Mutations in a minibinder against the UPF0102 protein ENJ01_10755

The target was the UPF0102 protein ENJ01_10755 from a Gammaproteobacteria bacterium.

Target sequence: MEQDARGREAEDRALEFLRQQGMKLVARNFNSRYGEIDLIMQHREQGVIFVEVRYRHSHRWGSGAESVNGKKQAKLIRTALYFLQQNPRWQSMPARFDVIALGGGTQQIDWISDAFSVSAW

Starting binder sequence: EPSFGHIFSTVNRYIKRITKKKKPKNKKEKEKLRNKFARALKSQGFSPETIKKMLRMFEIMIELD

Folding the sequences together gives this model.
Amino acid sequence: MEQDARGREAEDRALEFLRQQGMKLVARNFNSRYGEIDLIMQHREQGVIFVEVRYRHSHRWGSGAESVNGKKQAKLIRTALYFLQQNPRWQSMPARFDVIALGGGTQQIDWISDAFSVSAW
Amino acid sequence: EPSFGHIFSTVNRYIKRITKKKKPKNKKEKEKLRNKFARALKSQGFSPETIKKMLRMFEIMIELD
């Protein structure tokens, strides 16, 4: 309940930020039996972008707020592959994974574009 | 090094071709198709590292749905 409200607020902020970067929303909270993707965006030149939104509850350094561990990456990749299989219009486009990290007590948005590659898995 | 999208396009094209009429039914059939894919990728000059990534993606995608 409280986590859902903070998570939704973080997603709203991330979505608005990505729109300001010239991206359009394709899907939000895409769910599959393989996992979930917070935001799926389209950019005219960069293709389809799968976005993980991270919200920091404190200013702890080294918590992994800007990074995604290997298990989470595997789930994101599997879910993204499922999405692409189901949606032919994006199958021939470039694709990448981004991370948006937001601080609870800061207005700064940390955008890590192309945050992990196929080599990470 | 090829991007995620390039790897997906290569693997997806193969998956579509081999499943056009009928999906492989069992592990043995999937393994034969995987090995055939690996040989084709080697003949096209992809690096061993890229082939490994493409085969991992194949293994995931052939099981989806």

All structures and binding outcomes described here were predicted by computation, and none was measured.

The starting binder served as the first template, the best design so far, from which a mutant was made and against which it was judged. Binder Phe8, in helix 1, lay against target Leu81, Leu84 and Gln91 and was mutated to Thr. Predicted binding was greatly reduced. Thr8 still met the leucines but not Gln91, while binder Ile7 lost target Val118 and binder Lys16 lost its hydrogen bond to Gln91. A small, partly polar side chain probably could not cover this hydrophobic surface as the ring had.

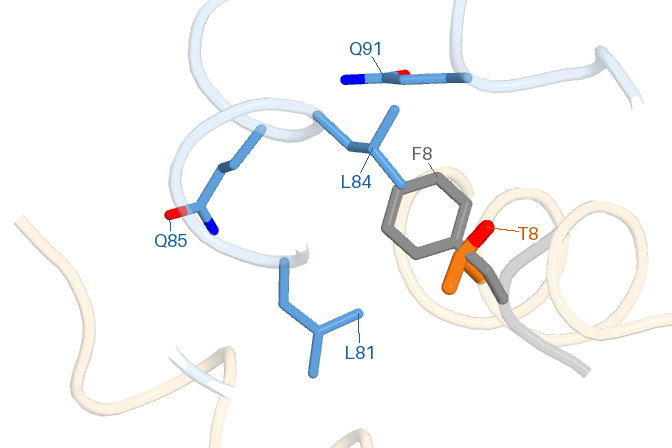
Binder Phe8 (gray) to Thr (orange), with target Leu81, Leu84, Gln85 and Gln91 in blue. Throughout, dashed lines are the polar contacts of just the one model drawn; the discussion ignores those that don't recur across predictions.

The next mutant combined Arg56 to Lys, in helix 3, with Leu64 to Met, in the terminal loop. Arg56 had touched target Trp121 and hydrogen-bonded to its backbone, and Leu64 had rested among target Tyr34, Leu81, Tyr82 and Gln85. The pair was superior by the score and became the template. Met64 additionally reached target Arg78, and binder Ser9 gained a hydrogen bond to the backbone of target Gln91. Lys56 stayed against Trp121, although hydrogen bonds from binder positions 56, 61 and 65 disappeared. The longer reach of methionine may have helped, but this comparison could not separate the mutations.

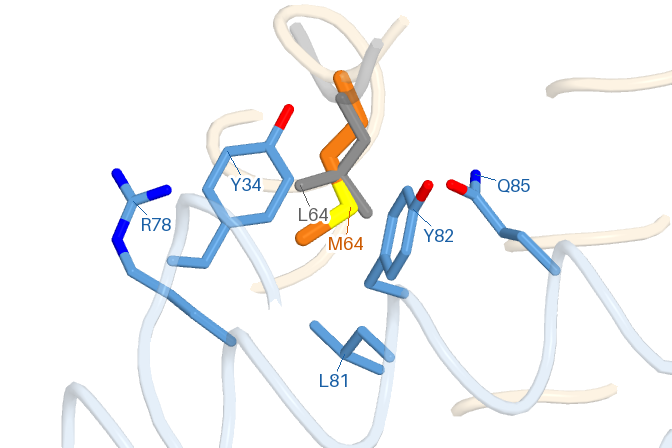
Binder Leu64 to Met, with target Tyr34, Arg78, Leu81, Tyr82 and Gln85.

On this template, Phe8 to Thr again replaced the ring lying on target Leu81, Leu84 and Gln91. The mutation was predicted to destabilize the complex severely. Thr8 kept only Leu84, and binder Ser9 and Lys16 lost their hydrogen bonds to Gln91, suggesting that the ring also helped position its polar neighbors.

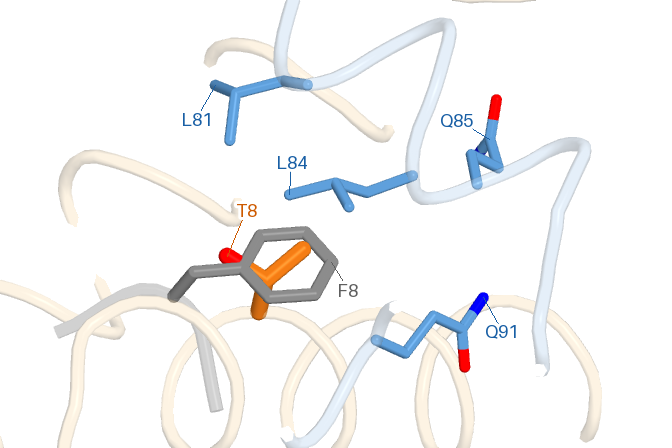
Binder Phe8 to Thr, beside target Leu81, Leu84 and Gln91.

Glu1 to Ser was then paired with Phe8 to Ser. Glu1, at the binder's amino terminus, had only grazed target Ser119, whereas Phe8 had covered target Leu81, Leu84 and Gln91. By the score, this mutant was far inferior. Ser1 found no steady partner, Ser8 scarcely reached the leucines, and binder Met61 lost target Gln85. Removal of the ring was the likelier cause, given the threonine results, though neither mutation was tested alone.

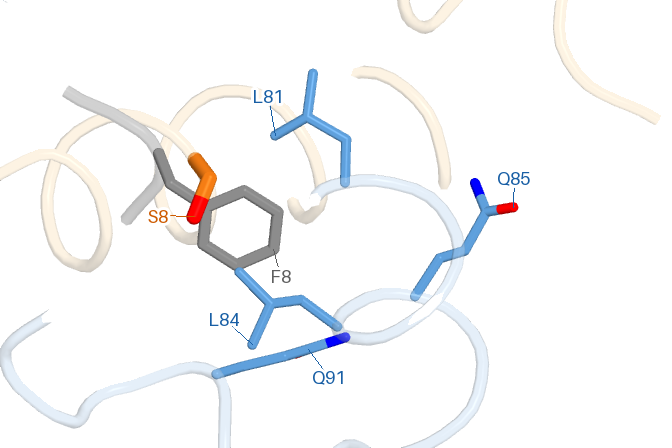
Binder Phe8 to Ser, beside target Leu81, Leu84 and Gln91.

Binder Phe4, in helix 1, sat among target Leu81, Ala95 and Phe97 and was changed to Trp. A large reduction in predicted binding followed. Trp4 retained those partners and added target Leu84 and Val118, so the contacts did not explain the loss. The larger ring may have fitted the hydrophobic site only with strain.

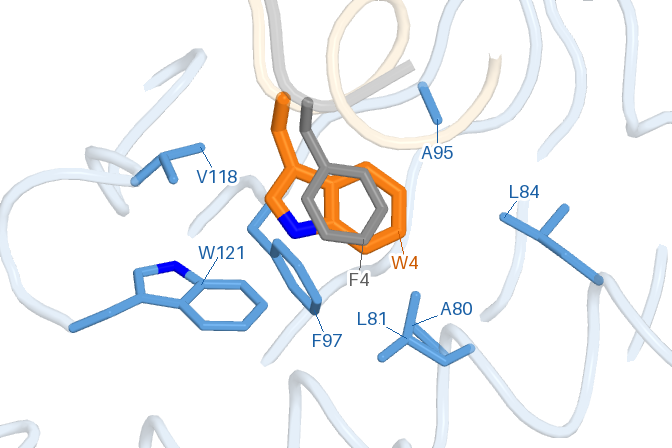
Binder Phe4 to Trp, among target Leu81, Leu84, Ala95, Phe97 and Val118.

Lys53 to Val altered a helix 3 residue that had leaned on target Val118 and Ser119. Predicted binding was improved, and the mutation was carried forward. Val53 kept Val118 and exchanged Ser119 for target Trp121. A compact hydrocarbon side chain plausibly suited these nonpolar neighbors better than a flexible, charged one.

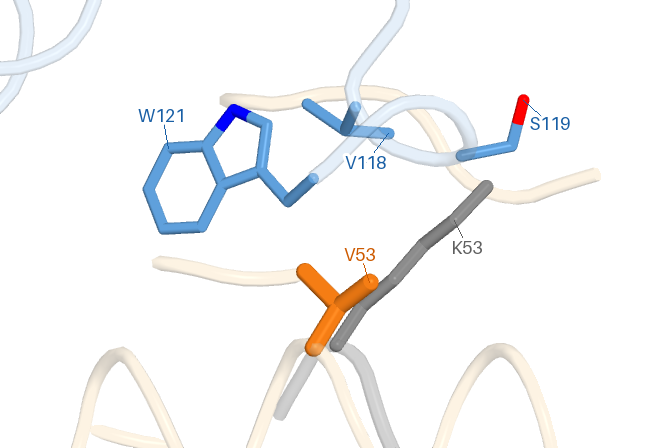
Binder Lys53 to Val, with target Val118, Ser119 and Trp121.

Binder Met64, in contact with target Tyr34, Arg78, Leu81, Tyr82 and Gln85, was next returned to Leu. The reversion was inferior by the score, so Met stayed. Leucine kept every partner except Arg78. This single change supported a contribution from methionine in the earlier double mutant, probably because its unbranched chain could extend to the arginine.

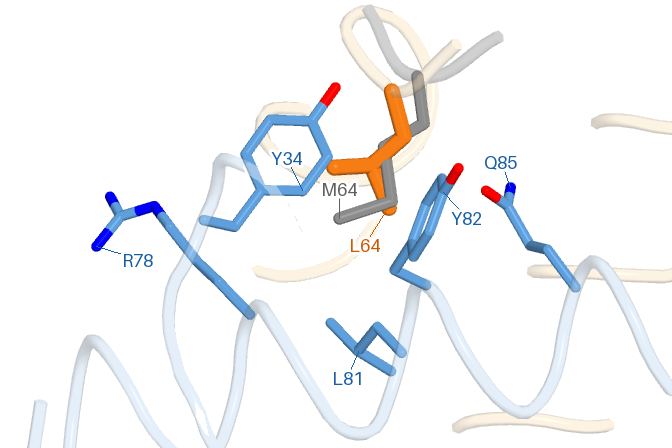
Binder Met64 to Leu, with target Tyr34, Arg78, Leu81, Tyr82 and Gln85.

Another mutant joined Phe8 to Thr with Ile60 to Val. Phe8 had contacted target Leu81, Leu84 and Gln91, and Ile60, in helix 3, had touched target Arg78. Together they greatly reduced predicted binding. Val60 added target Trp121 and Thr8 kept the leucines, but binder Ser9, Asn12 and Lys16 all lost hydrogen bonds to Gln91. A new backbone hydrogen bond from binder His6 to Gln91 apparently did not compensate. The result resembled the other Phe8 replacements, leaving the effect of Val60 unresolved.

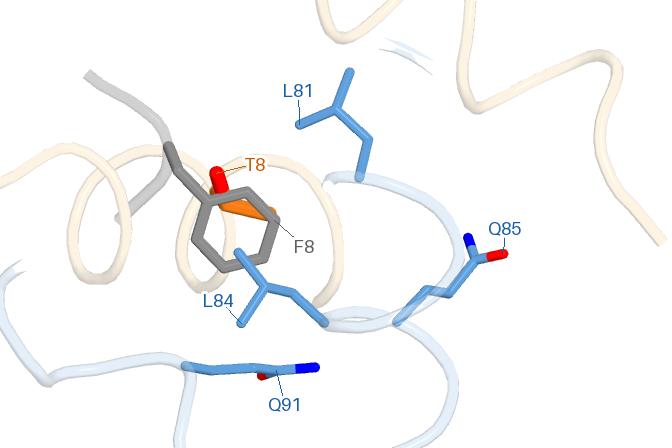
Binder Phe8 to Thr, near target Leu81, Leu84 and Gln91.

Phe4 to Tyr added a hydroxyl to the binder ring nestled among target Leu81, Ala95, Phe97 and Val118. This was predicted to destabilize the complex strongly. Tyr4 lost Leu81 and met target Trp121, while the hydrogen bond from binder Lys16 to target Gln91 vanished. A hydroxyl is costly to bury without a partner, and it may have displaced the ring.

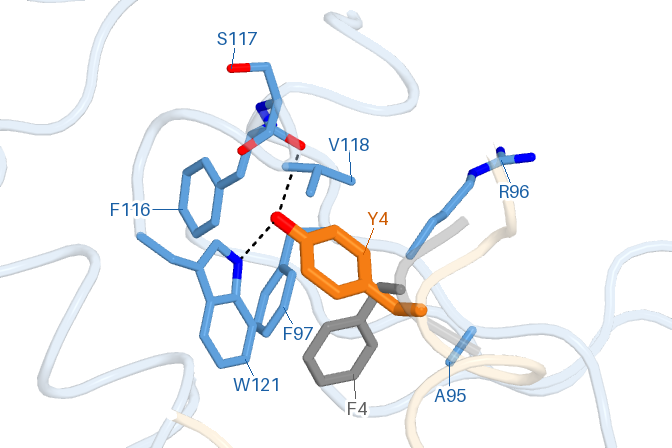
Binder Phe4 to Tyr, among target Ala95, Phe97, Val118 and Trp121.

Binder Ser9, which hydrogen-bonded from helix 1 to the backbone of target Gln91, was mutated to Gln. The mutant proved superior by the score and became the template. Gln9 bonded to the backbone of target Gln91, Ser92 and Met93 and also lay against Ser92. Its length, and an amide able both to donate and to accept hydrogen bonds, probably let it engage a loop beyond the reach of serine.

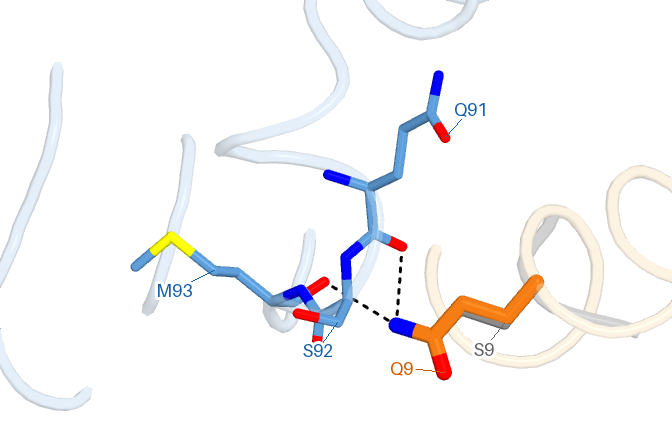
Binder Ser9 to Gln, with target Gln91, Ser92 and Met93.

Gln9 to Asn then shortened the side chain that spanned the backbone of target Gln91, Ser92 and Met93. Predicted binding was sharply reduced. Asn9 made none of those hydrogen bonds and merely brushed Gln91. Since both residues carry an amide, reach appeared to be decisive.

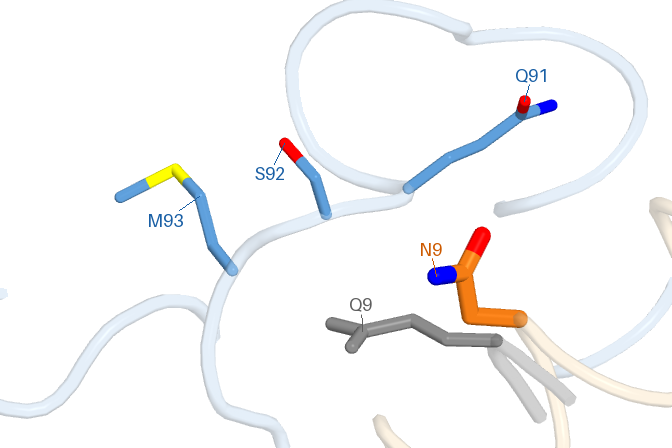
Binder Gln9 to Asn, with target Gln91, Ser92 and Met93.

Lys16 to His and Met61 to Gln were made together. Lys16, in helix 1, had hydrogen-bonded to target Gln91, and Met61, in helix 3, had rested on target Leu81 and Gln85. The combination was inferior by the score. His16 hardly reached Gln91, Gln61 kept only Leu81, and binder Met64 lost target Arg78. The missing hydrogen bond, a polar amide beside leucine, or both could have been responsible.

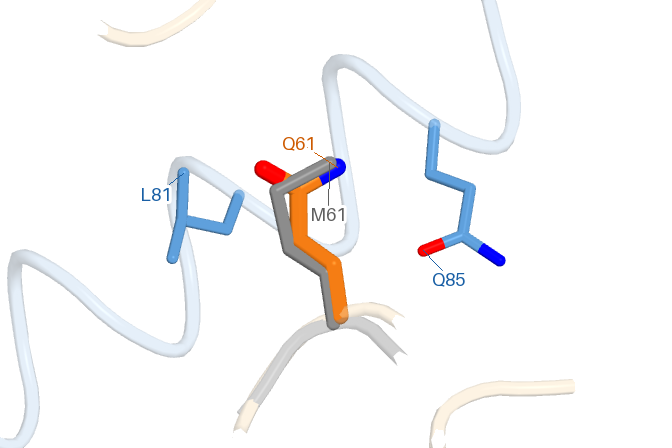
Binder Met61 to Gln, beside target Leu81 and Gln85.

Phe4 to Val was combined with Lys56 to Trp. In the template, Phe4 touched target Leu81, Leu84, Ala95, Phe97 and Val118, while Lys56 lay on target Trp121 and bonded to its backbone. Strong destabilization of the complex was predicted. The binder shifted, bringing Val4 against target Ile77, Phe97, Phe116 and Ser117, and Trp56 against target Ala74, Ile77 and Trp121. Binder Gln9 lost target Ser92. Shrinking one side chain while enlarging another may have unseated the helices, but neither could be blamed alone.

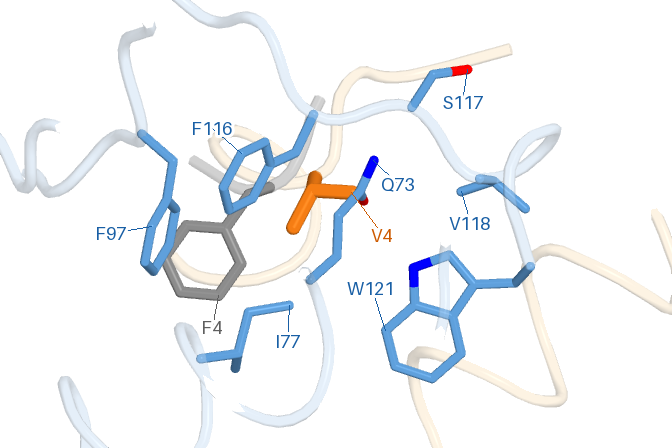
Binder Phe4 to Val, with the old binder laid onto the new pose near target Ile77, Phe97, Phe116 and Ser117.

Binder Glu49, in helix 3, had only a glancing contact with target Ser119 and was changed to Pro. Predicted binding was essentially unchanged, and the template was retained. Pro49 had no steady target contact. Its peripheral position, early in the helix where proline is least disruptive, probably accounted for the tolerance.

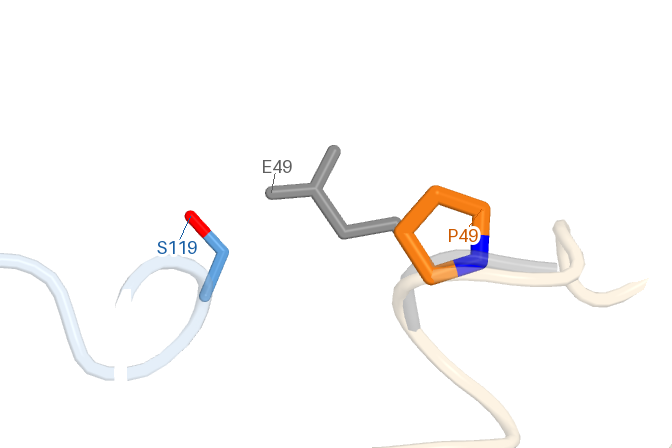
Binder Glu49 to Pro, near target Ser119.

Phe4 to Leu came with Lys56 to Ile, replacing the ring among target Leu81, Leu84, Ala95, Phe97 and Val118 and the lysine bonded to target Trp121. The mutant was far inferior by the score. Leu4 touched Ala95, Phe97 and Trp121 but neither leucine nor Val118, and Ile56 met Trp121 without a hydrogen bond. Binder Gln9 and Lys16 also lost bonds, to target Met93 and Gln91 respectively. Incomplete filling of the Phe4 site was a plausible cause, although Ile56 may have contributed.

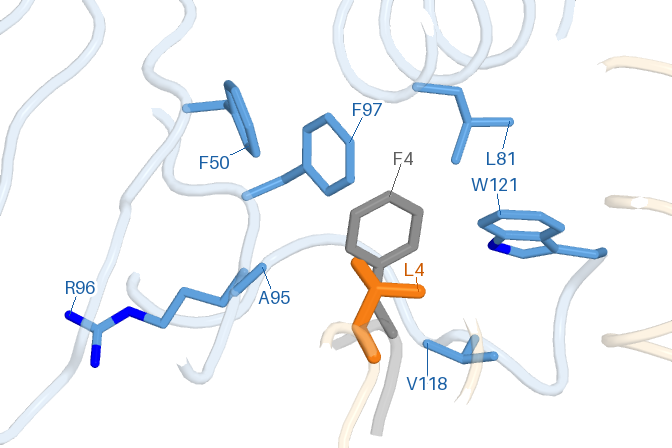
Binder Phe4 to Leu, among target Leu81, Ala95, Phe97, Val118 and Trp121.

Ile60 to Leu altered the branching of a binder side chain lying against target Arg78 and Trp121. It left predicted binding about the same and was not adopted. Leu60 kept both partners, and binder Glu1 gained a hydrogen bond to target Ser119. Either isomer seemed to supply adequate nonpolar bulk.

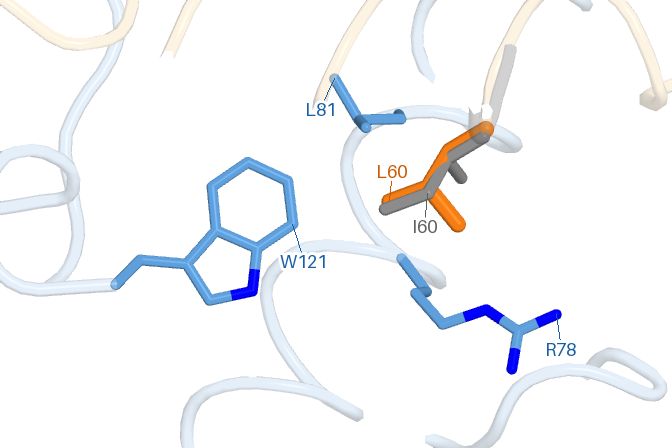
Binder Ile60 to Leu, with target Arg78, Leu81 and Trp121.

Binder Gly5, in helix 1, had made only faint contact with target Ala95 and was mutated to Ser. The mutant was comparable to the template by the score, and Gly remained. Ser5 formed a hydrogen bond to the Ala95 backbone, whose benefit may have been offset by the cost of removing water from the polar groups.

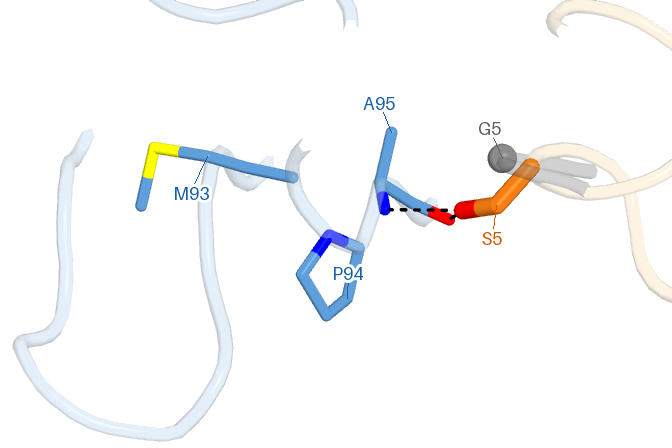
Binder Gly5 to Ser, near target Met93, Pro94 and Ala95.

Met61 to Leu replaced the binder residue resting on target Leu81 and Gln85. No appreciable change in predicted binding resulted, and Met was kept. Leu61 only skimmed those residues, and binder Met64 lost target Arg78. The thinner contacts did not explain the neutral outcome, which cautioned against treating the Arg78 contact as essential.

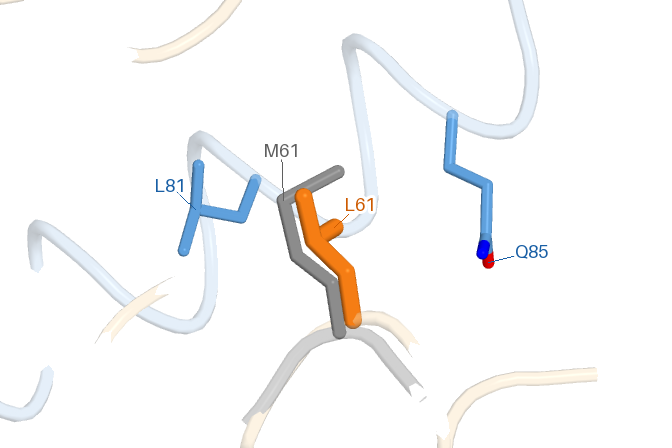
Binder Met61 to Leu, beside target Leu81 and Gln85.

The best design overall carried Ser9 to Gln, Lys53 to Val, Arg56 to Lys and Leu64 to Met. It was far superior to the starting binder by the score, and its interface was predicted with confidence.

Final binder sequence: EPSFGHIFQTVNRYIKRITKKKKPKNKKEKEKLRNKFARALKSQGFSPETIKVMLKMFEIMIEMD

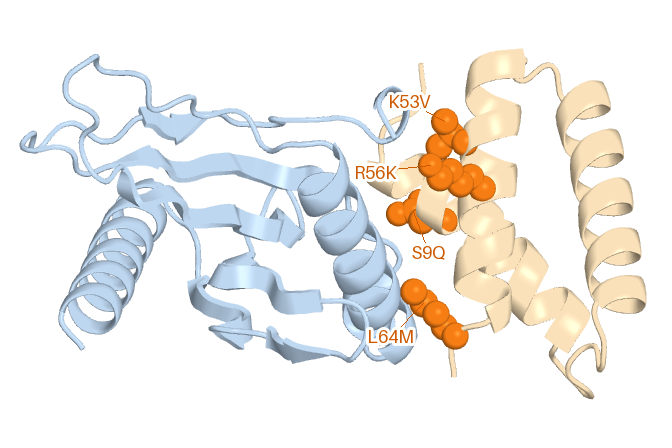
The whole final complex, with the target pale blue, the binder pale orange and side chains that differ from the start as orange spheres.

The predictions favored a binder anchored by Phe4 and Phe8 on the hydrophobic surface formed by target Leu81, Leu84, Ala95, Phe97 and Val118. Beside these anchors, they favored Gln at binder position 9, long enough to bond to the target backbone from Gln91 to Met93, with binder Asn12 and Lys16 also engaging Gln91. From helix 3 onward, Val was preferred to Lys at position 53, against target Val118 and Trp121, and Met to Leu at position 64, near target Tyr34 and Tyr82. Between them, binder Lys56 and the nonpolar Met57, Ile60 and Met61 covered the surface around target Leu81 and Trp121, although Lys56 was never shown to help alone.

The changes to avoid, by these predictions, were a larger or more polar ring at binder position 4, small polar residues at position 8 and a shorter amide at position 9. Aliphatic residues at position 4 also fared very poorly, though they were tried only alongside mutations at position 56. Ser5, Pro49, Leu60 and Leu61 were tolerated in the binder without gain. Added contacts alone did not ensure improved predicted binding, which appeared to depend on side chains matching their sites in size, reach and polarity.